# Minibinder design against the Escherichia simA domain protein

Target, the simA domain protein from Escherichia: MRKLLLPLLFMAGTVNAASSVKEICTDYTKYLGHVYGFAVSQDESMRKKLLSDMKRLKLSEAMVQQELYKVATNENAKYQYSRLLNPDANEINRSTFDYMVKACETAPDFAIPSWGGAGGEQCRQ

Starting binder: MEKKEKFDKDEAKEVADSRDKDKIVKYIKEYKPKEAKKLLVFILDYLFFQGVDLDFLNELMDRVQ

This is the structural model for those sequences.
């Protein structure tokens, strides 16, 4: 009897559970746009998006508060994150979004504070 | 001749503030590959939030990799 069931389950489970680096970095970049959206609107729909991001990206409340603080205290951060909320609105928003994804892809275990699970907190320093 | 193992944040900010692409790339390449990637992201983030042009930042990424 072949082990086709076992290899297929592992491959199917891996595909279903794993995301590409580009997908994770895209989700992370969208999250930064949601940080801006919630910071400026306090809207319940944006709050729900942040909660969903936290689950998907394994972000702590402290990590989210740090980004919210960054938006509140740094005008350039606020300006740049505003471009991430709607990347299709214009060329500048698209270019900023694509840059952020590319930068994340360069070193995702450093760029994404929760990435890497077991070593994530040790790598933050 | 040996590659550096850990960057200093204040030194990296000074190098980044030079806005000299050649100097920044040369500085980053003095580090071991894993540390160089962390240093690149640190410098990119530092310059990004100062409002540095995206073409400048993209060139740094292209030249270091």
């Amino acid at each position: 009897m072949r082990k086709l069931l076992l290899p297929l389950l592992f491959m199917a489970g891996t595909v279903n559970a794993a995301s590409s680096v580009k997908e994770i970095c895209t989700d992370y970049t969208k999250y930064l746009g949601h940080v801006y959206g919630f910071a400026v609107s306090q809207d319940e729909s944006m709050r729900k998006k942040l909660l969903s991001d936290m689950k998907r990206l394994k972000l702590s409340e402290a990590m989210v508060q740090q980004e919210l603080y960054k938006v509140a205290t740094n005008e350039n951060a606020k300006y740049q994150y505003s471009r991430l909320l709607n990347p299709d609105a214009n060329e500048i928003n698209r270019s900023t979004f694509d840059y952020m994804v590319k930068a994340c892809e360069t070193a995702p275990d450093f760029a994404i504070p929760s990435w890497g699970g077991a070593g994530g907190e040790q790598c933050r320093q | 001749m040996e590659k550096k193992e850990k960057f200093d944040k204040d030194e990296a900010k000074e190098v980044a503030d030079s806005r000299d692409k050649d100097k920044i790339v040369k500085y980053i390449k003095e580090y071991k590959p894993k540390e160089a990637k962390k240093l690149l992201v640190f410098i990119l983030d530092y310059l990004f939030f100062q409002g540095v042009d995206l073409d400048f930042l993209n060139e740094l990424m292209d030249r270091v990799q």

All structures and effects described here were computed by prediction, and none was measured.

## 1. K37->R and L57->A

The binder substitutions K37->R and L57->A were predicted to diminish binding sharply. On helix 3, arginine only grazed the target's T106 and A107, as lysine had. On helix 4, A57 still met target Y99, but alanine covers less of an aromatic ring than leucine, which may explain the loss. The starting design remained the parent.

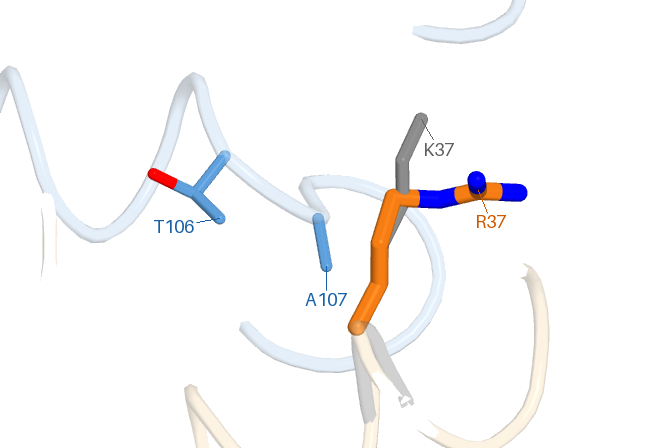
K37->R near target T106 and A107, with the old side chain gray, the new one orange and target residues blue. Each close-up shows one of several predicted models, with close polar atoms joined by dashes; the text follows the consensus of the predictions, so the two can differ.

## 2. K37->L and V41->I

Together, K37->L and V41->I were expected to enhance affinity. Unlike lysine, L37 lay against target F110, and binder K34 joined it there. I41 kept valine's contacts with target A107 and F110 and also reached C123. More nonpolar surface around the exposed F110 ring probably helped, though neither helix 3 substitution was tested alone. This mutant became the parent.

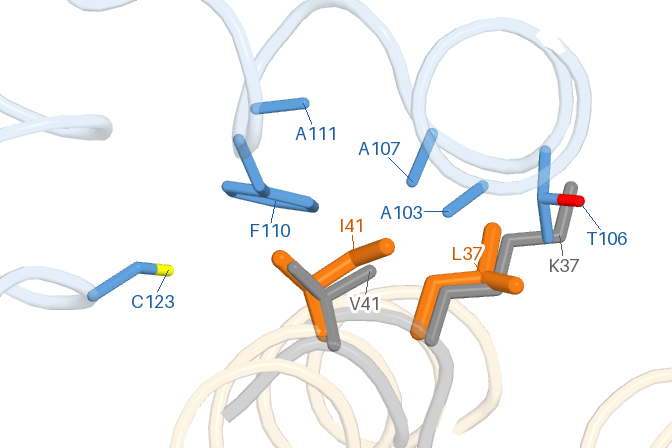
V41->I and K37->L beside target A107, F110 and C123.

## 3. I41->V and F49->D

Combining I41->V with F49->D was predicted to boost binding. On helix 3, F49 had rested against target K70, A77 and Y81. Aspartate gave up Y81 and a hydrogen bond to N76, but formed a salt bridge with K70 and a backbone-to-backbone hydrogen bond with A77. Binder F48 took up Y81, while the restored V41 met target F110 and A111. Charge pairing plausibly suited the lysine better than a ring did. Both substitutions were carried forward.

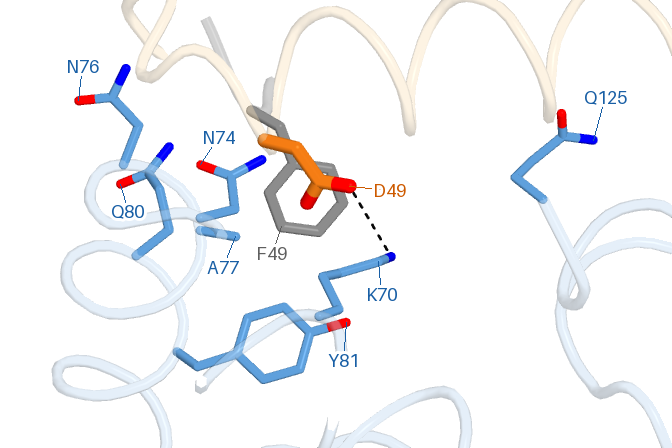
F49->D among target K70, N76, A77 and Y81.

## 4. D49->S and L54->F

With D49->S and L54->F, affinity was expected to fall steeply. Short, neutral serine lost the salt bridge to target K70 and the hydrogen bond with A77, and only skimmed that region. On helix 4, F54 met target S95, T96 and Y99 just as leucine had. The visible losses thus pointed to position 49, although crowding by F54 could not be excluded.

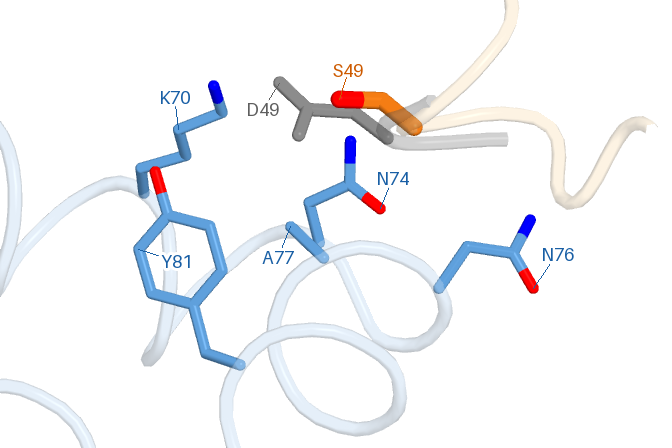
D49->S near target K70, N74, N76 and A77.

## 5. V41->P and F48->I

The mutant carrying V41->P and F48->I was predicted to have greatly diminished binding, and it could not be placed reliably on the target. In the parent, F48 on helix 3 nestled among target Q80, Y81, T96, Y99 and M100, with a backbone hydrogen bond to Q80. Isoleucine may fill that pocket poorly, and proline could have distorted the same helix.

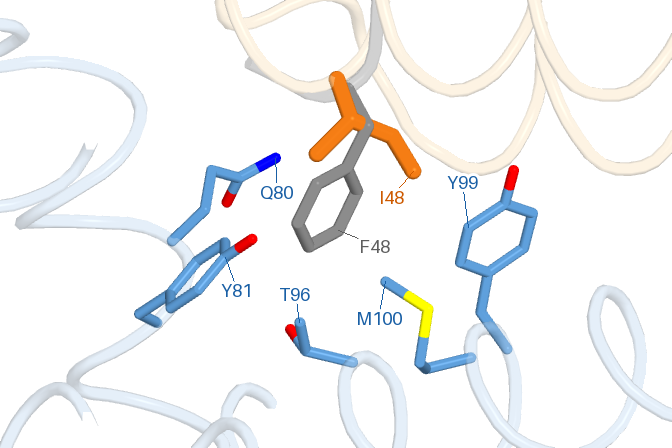
F48->I overlaid on the parent's pose, among target Q80, Y81, T96, Y99 and M100.

## 6. V41->I and F48->K

Pairing V41->I with F48->K was expected to reduce affinity severely, and left the binder's position uncertain. I41 had been accommodated in mutant 2, so lysine was the likelier cause. It would bring a charge into the largely nonpolar pocket formed by target Y81, Y99 and M100.

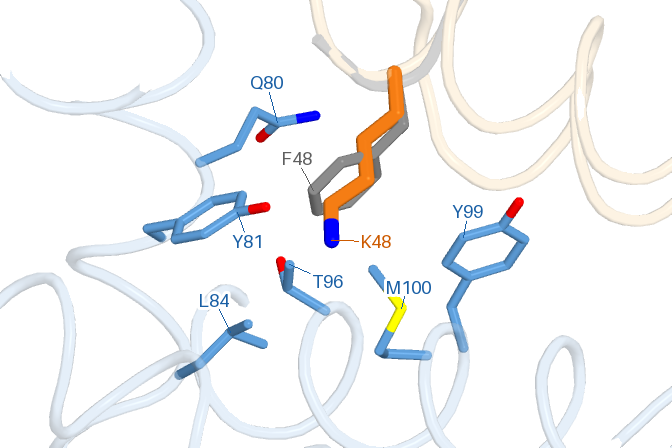
F48->K overlaid on the parent's pose, near target Y81, L84, Y99 and M100.

## 7. F7->Y and L44->V

F7->Y and L44->V were predicted to diminish binding, though less drastically. The loop residue F7 had no consistent target contact, and tyrosine only brushed target F110. On helix 3, leucine and valine alike barely reached target Y99. These contacts did not explain the decline.

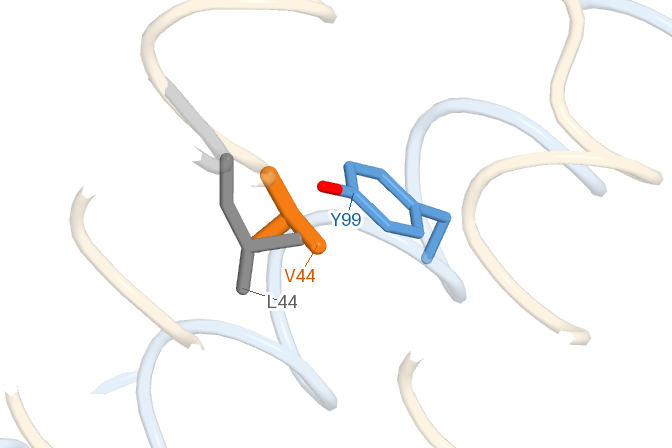
L44->V beside target Y99.

## 8. F7->M and F48->A

For F7->M with F48->A, a large reduction in affinity was expected, and no dependable complex emerged. Since F7 had contributed no steady contact, the likelier problem was alanine, whose methyl group would leave the space between target Y81, Y99 and M100 mostly empty.

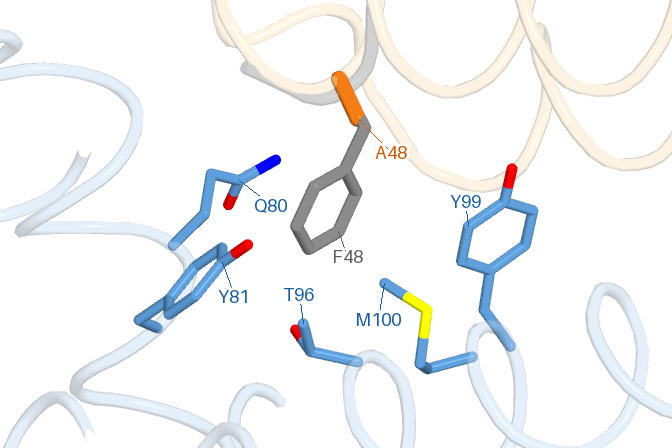
F48->A overlaid on the parent's pose, among target Q80, Y81, Y99 and M100.

## 9. K38->I and F48->S

K38->I plus F48->S was predicted to diminish binding substantially. On helix 3, I38 lay against target F110 as lysine had. S48 hydrogen-bonded to target Q80 but lost all of the ring's packing, and neighboring D49 no longer nestled against target K70 and A77. A small polar side chain apparently could not substitute for a filled pocket.

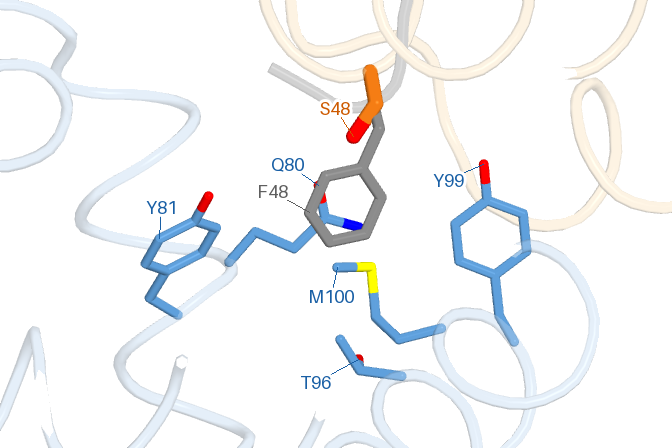
F48->S with target Q80, Y81, T96, Y99 and M100.

## 10. K38->Q and F48->W

Introducing K38->Q and F48->W was expected to reduce affinity markedly. Q38 preserved the contact with target F110. Tryptophan still met target Q80, Y81, Y99 and M100, but lost T96 and the hydrogen bond to Q80, while binder D49 came away from A77. The larger ring may have displaced this end of helix 3, suggesting that aromatic character alone was insufficient.

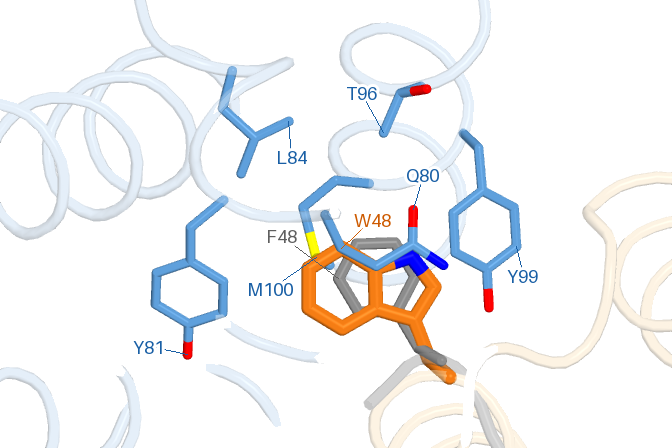
F48->W among target Q80, Y81, T96, Y99 and M100.

## 11. L44->I and L57->F

After L44->I and L57->F, predicted binding was greatly diminished. I44 moved into fuller contact with target Y99, which F57 also touched. However, binder F48 lost Y99, M61 lost target A103, and D62 lost its salt bridge to target K102. Despite new contacts elsewhere, extra bulk around Y99 seemed to disturb the existing fit.

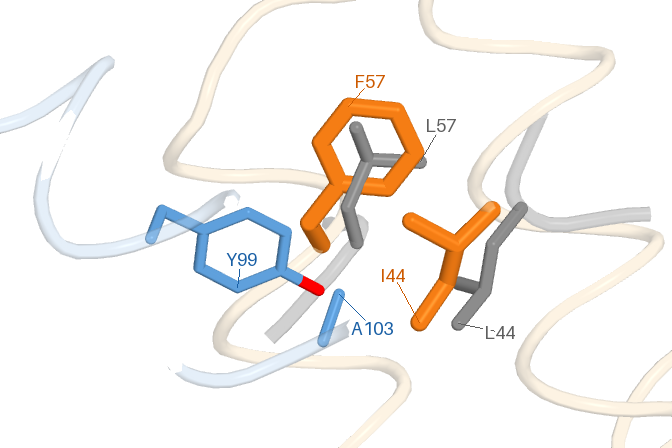
L44->I and L57->F near target Y99 and A103.

## 12. N58->Y and Q65->S

N58->Y and Q65->S were expected to enhance affinity. On helix 4, N58 had hydrogen-bonded to target K102. Tyrosine instead lay against Y99 and K102 and hydrogen-bonded to the Y99 backbone, offering both a broad surface and a polar tip. Binder F42 gained target C123, although the salt bridge from D62 disappeared. The terminal residue 65 only grazed target T106 before and after, making Y58 the likelier contributor. This mutant became the parent.

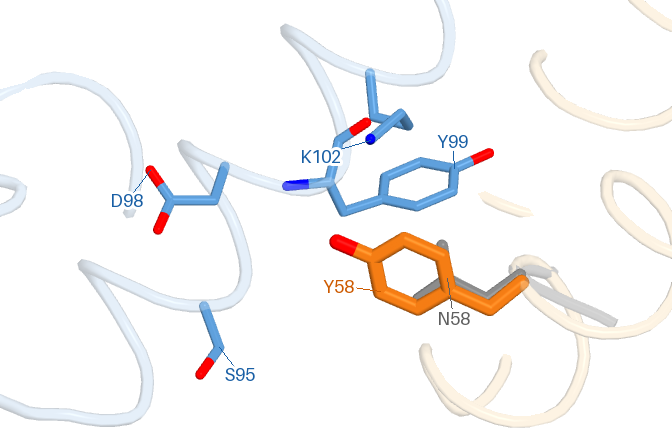
N58->Y beside target D98, Y99 and K102.

## 13. V41->D and Y58->N

V41->D combined with Y58->N was predicted to diminish binding drastically, leaving no trustworthy placement. Asparagine would surrender the ring's contacts, but earlier parents had docked with N58. Suspicion therefore fell mainly on D41, which put a charge where valine had met the nonpolar target residues F110 and C123.

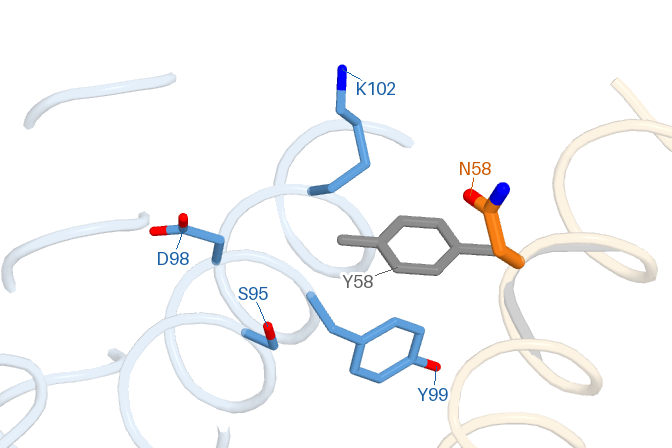
Y58->N overlaid on the parent's pose, near target Y99 and K102.

## 14. D45->T and M61->F

Affinity with D45->T and M61->F was expected to be much reduced. On helix 3, D45 had formed a salt bridge with target K70, whereas threonine touched C123 instead. On helix 4, F61 retained methionine's contacts with target Y99, K102, A103 and T106, but binder K34 and L37 lost target F110. Either the missing charge or the stiffer ring could have shifted the binder.

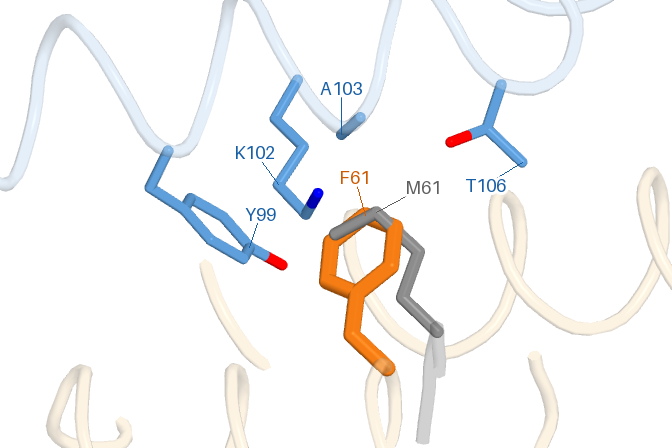
M61->F among target Y99, K102, A103 and T106.

## 15. F48->Y and L57->R

The pair F48->Y and L57->R was predicted to diminish binding heavily, and the docking was unreliable. Tyrosine would add a hydroxyl to a pocket that may have no room for it, while arginine would replace leucine's nonpolar contact with target Y99 with a charged group. Their effects could not be separated.

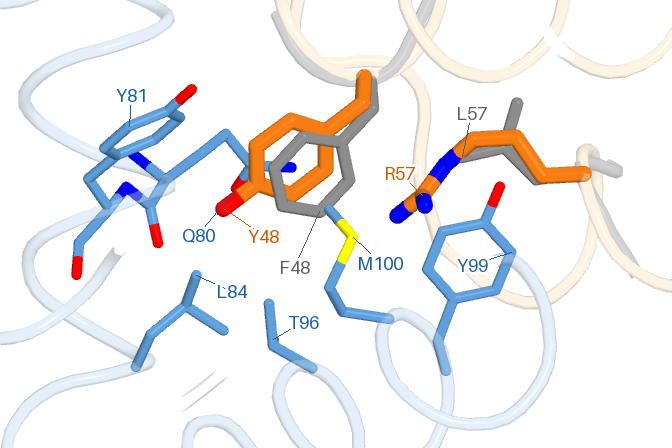
F48->Y and L57->R overlaid on the parent's pose, near target Y81, Y99 and M100.

## 16. D45->A and M61->H

From D45->A and M61->H, a steep drop in affinity was expected. Alanine removed the salt bridge to target K70. The more polar H61 kept target K102 and hydrogen-bonded to T106, but lost Y99 and A103. As in mutant 14, binder K34 and L37 left target F110. Both mutants altered the same positions, so the blame remained shared.

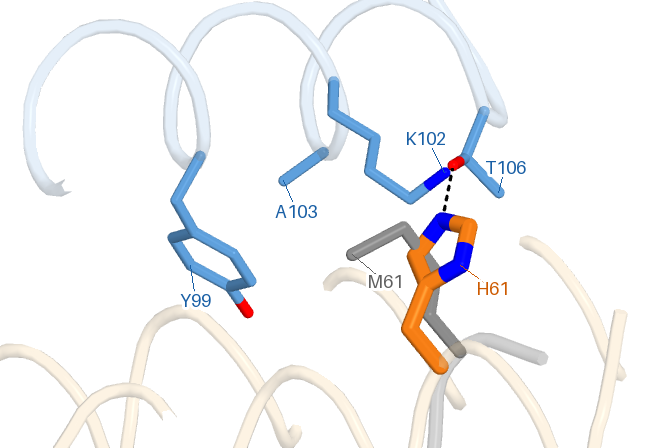
M61->H with target Y99, K102, A103 and T106.

## 17. D49->V and G51->F

D49->V with G51->F was predicted to diminish binding. Valine touched target A77 and made a backbone hydrogen bond to N76, but lost K70. In the adjoining loop, F51 spread over target N76, Y79 and Q80, where glycine had only skimmed Q80. That added surface apparently did not offset the missing salt bridge and other losses, including binder F48's contact with target Y81.

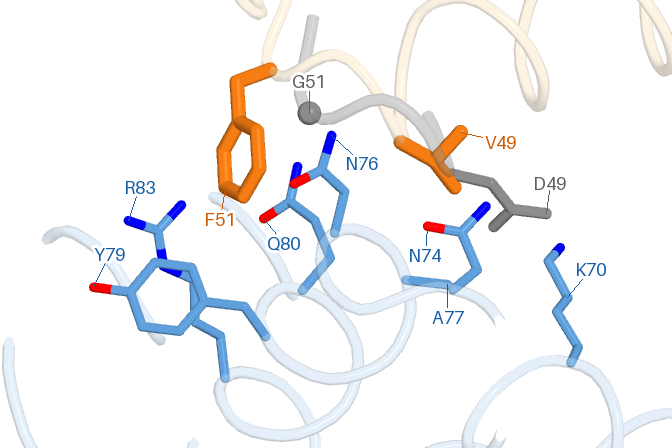
D49->V and G51->F near target K70, N76, A77, Y79 and Q80.

## 18. L44->A and Y58->F

L44->A and Y58->F were expected to reduce affinity considerably. F58 still lay against target Y99 and K102 but lacked the hydrogen bond to the Y99 backbone. A44, like leucine, scarcely met Y99. Binder K34 and L37 lost target F110, and F42 lost C123. The hydroxyl may have anchored the binder, or L44 may have supported its fold.

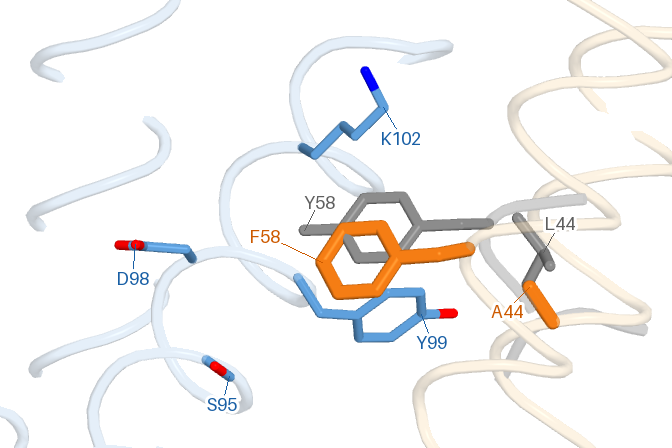
Y58->F and L44->A, shown with target Y99 and K102.

## What the predictions favor

Mutant 12 was the best design, carrying K37->L, F49->D, N58->Y and Q65->S. It had a confidently modelled interface and was predicted to bind far better than the starting design.

Final binder: MEKKEKFDKDEAKEVADSRDKDKIVKYIKEYKPKEALKLLVFILDYLFDQGVDLDFLYELMDRVS

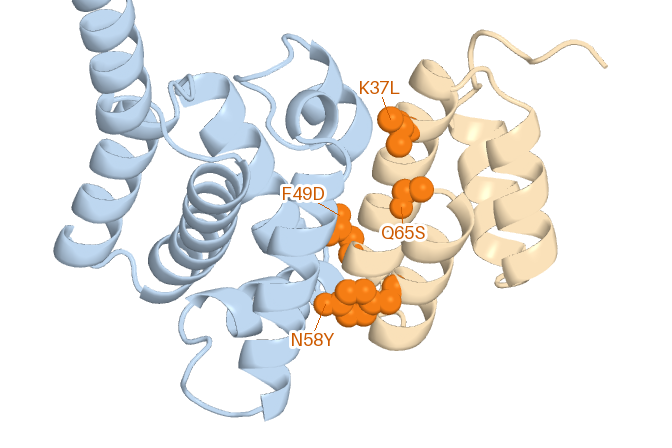
The final complex, with the target pale blue, the binder pale orange and side chains that differ from the start as orange spheres.

Because substitutions came in pairs, preferences at single positions are inferences. The predictions favor phenylalanine at binder position 48, in the pocket of target Q80, Y81, T96, Y99 and M100; every mutant replacing it fared far worse. They favor aspartates at 45 and 49 facing target K70, and aliphatic side chains at 37 and 41 against target F110. Around target Y99 and K102, they favor leucines at 54 and 57, flexible methionine at 61, and tyrosine at 58, whose hydroxyl can reach the target backbone.

The predictions argue against charge at 41, 48 or 57, proline within helix 3, neutralizing either aspartate, shrinking L44 or L57, and adding rings at 54, 57 or 61.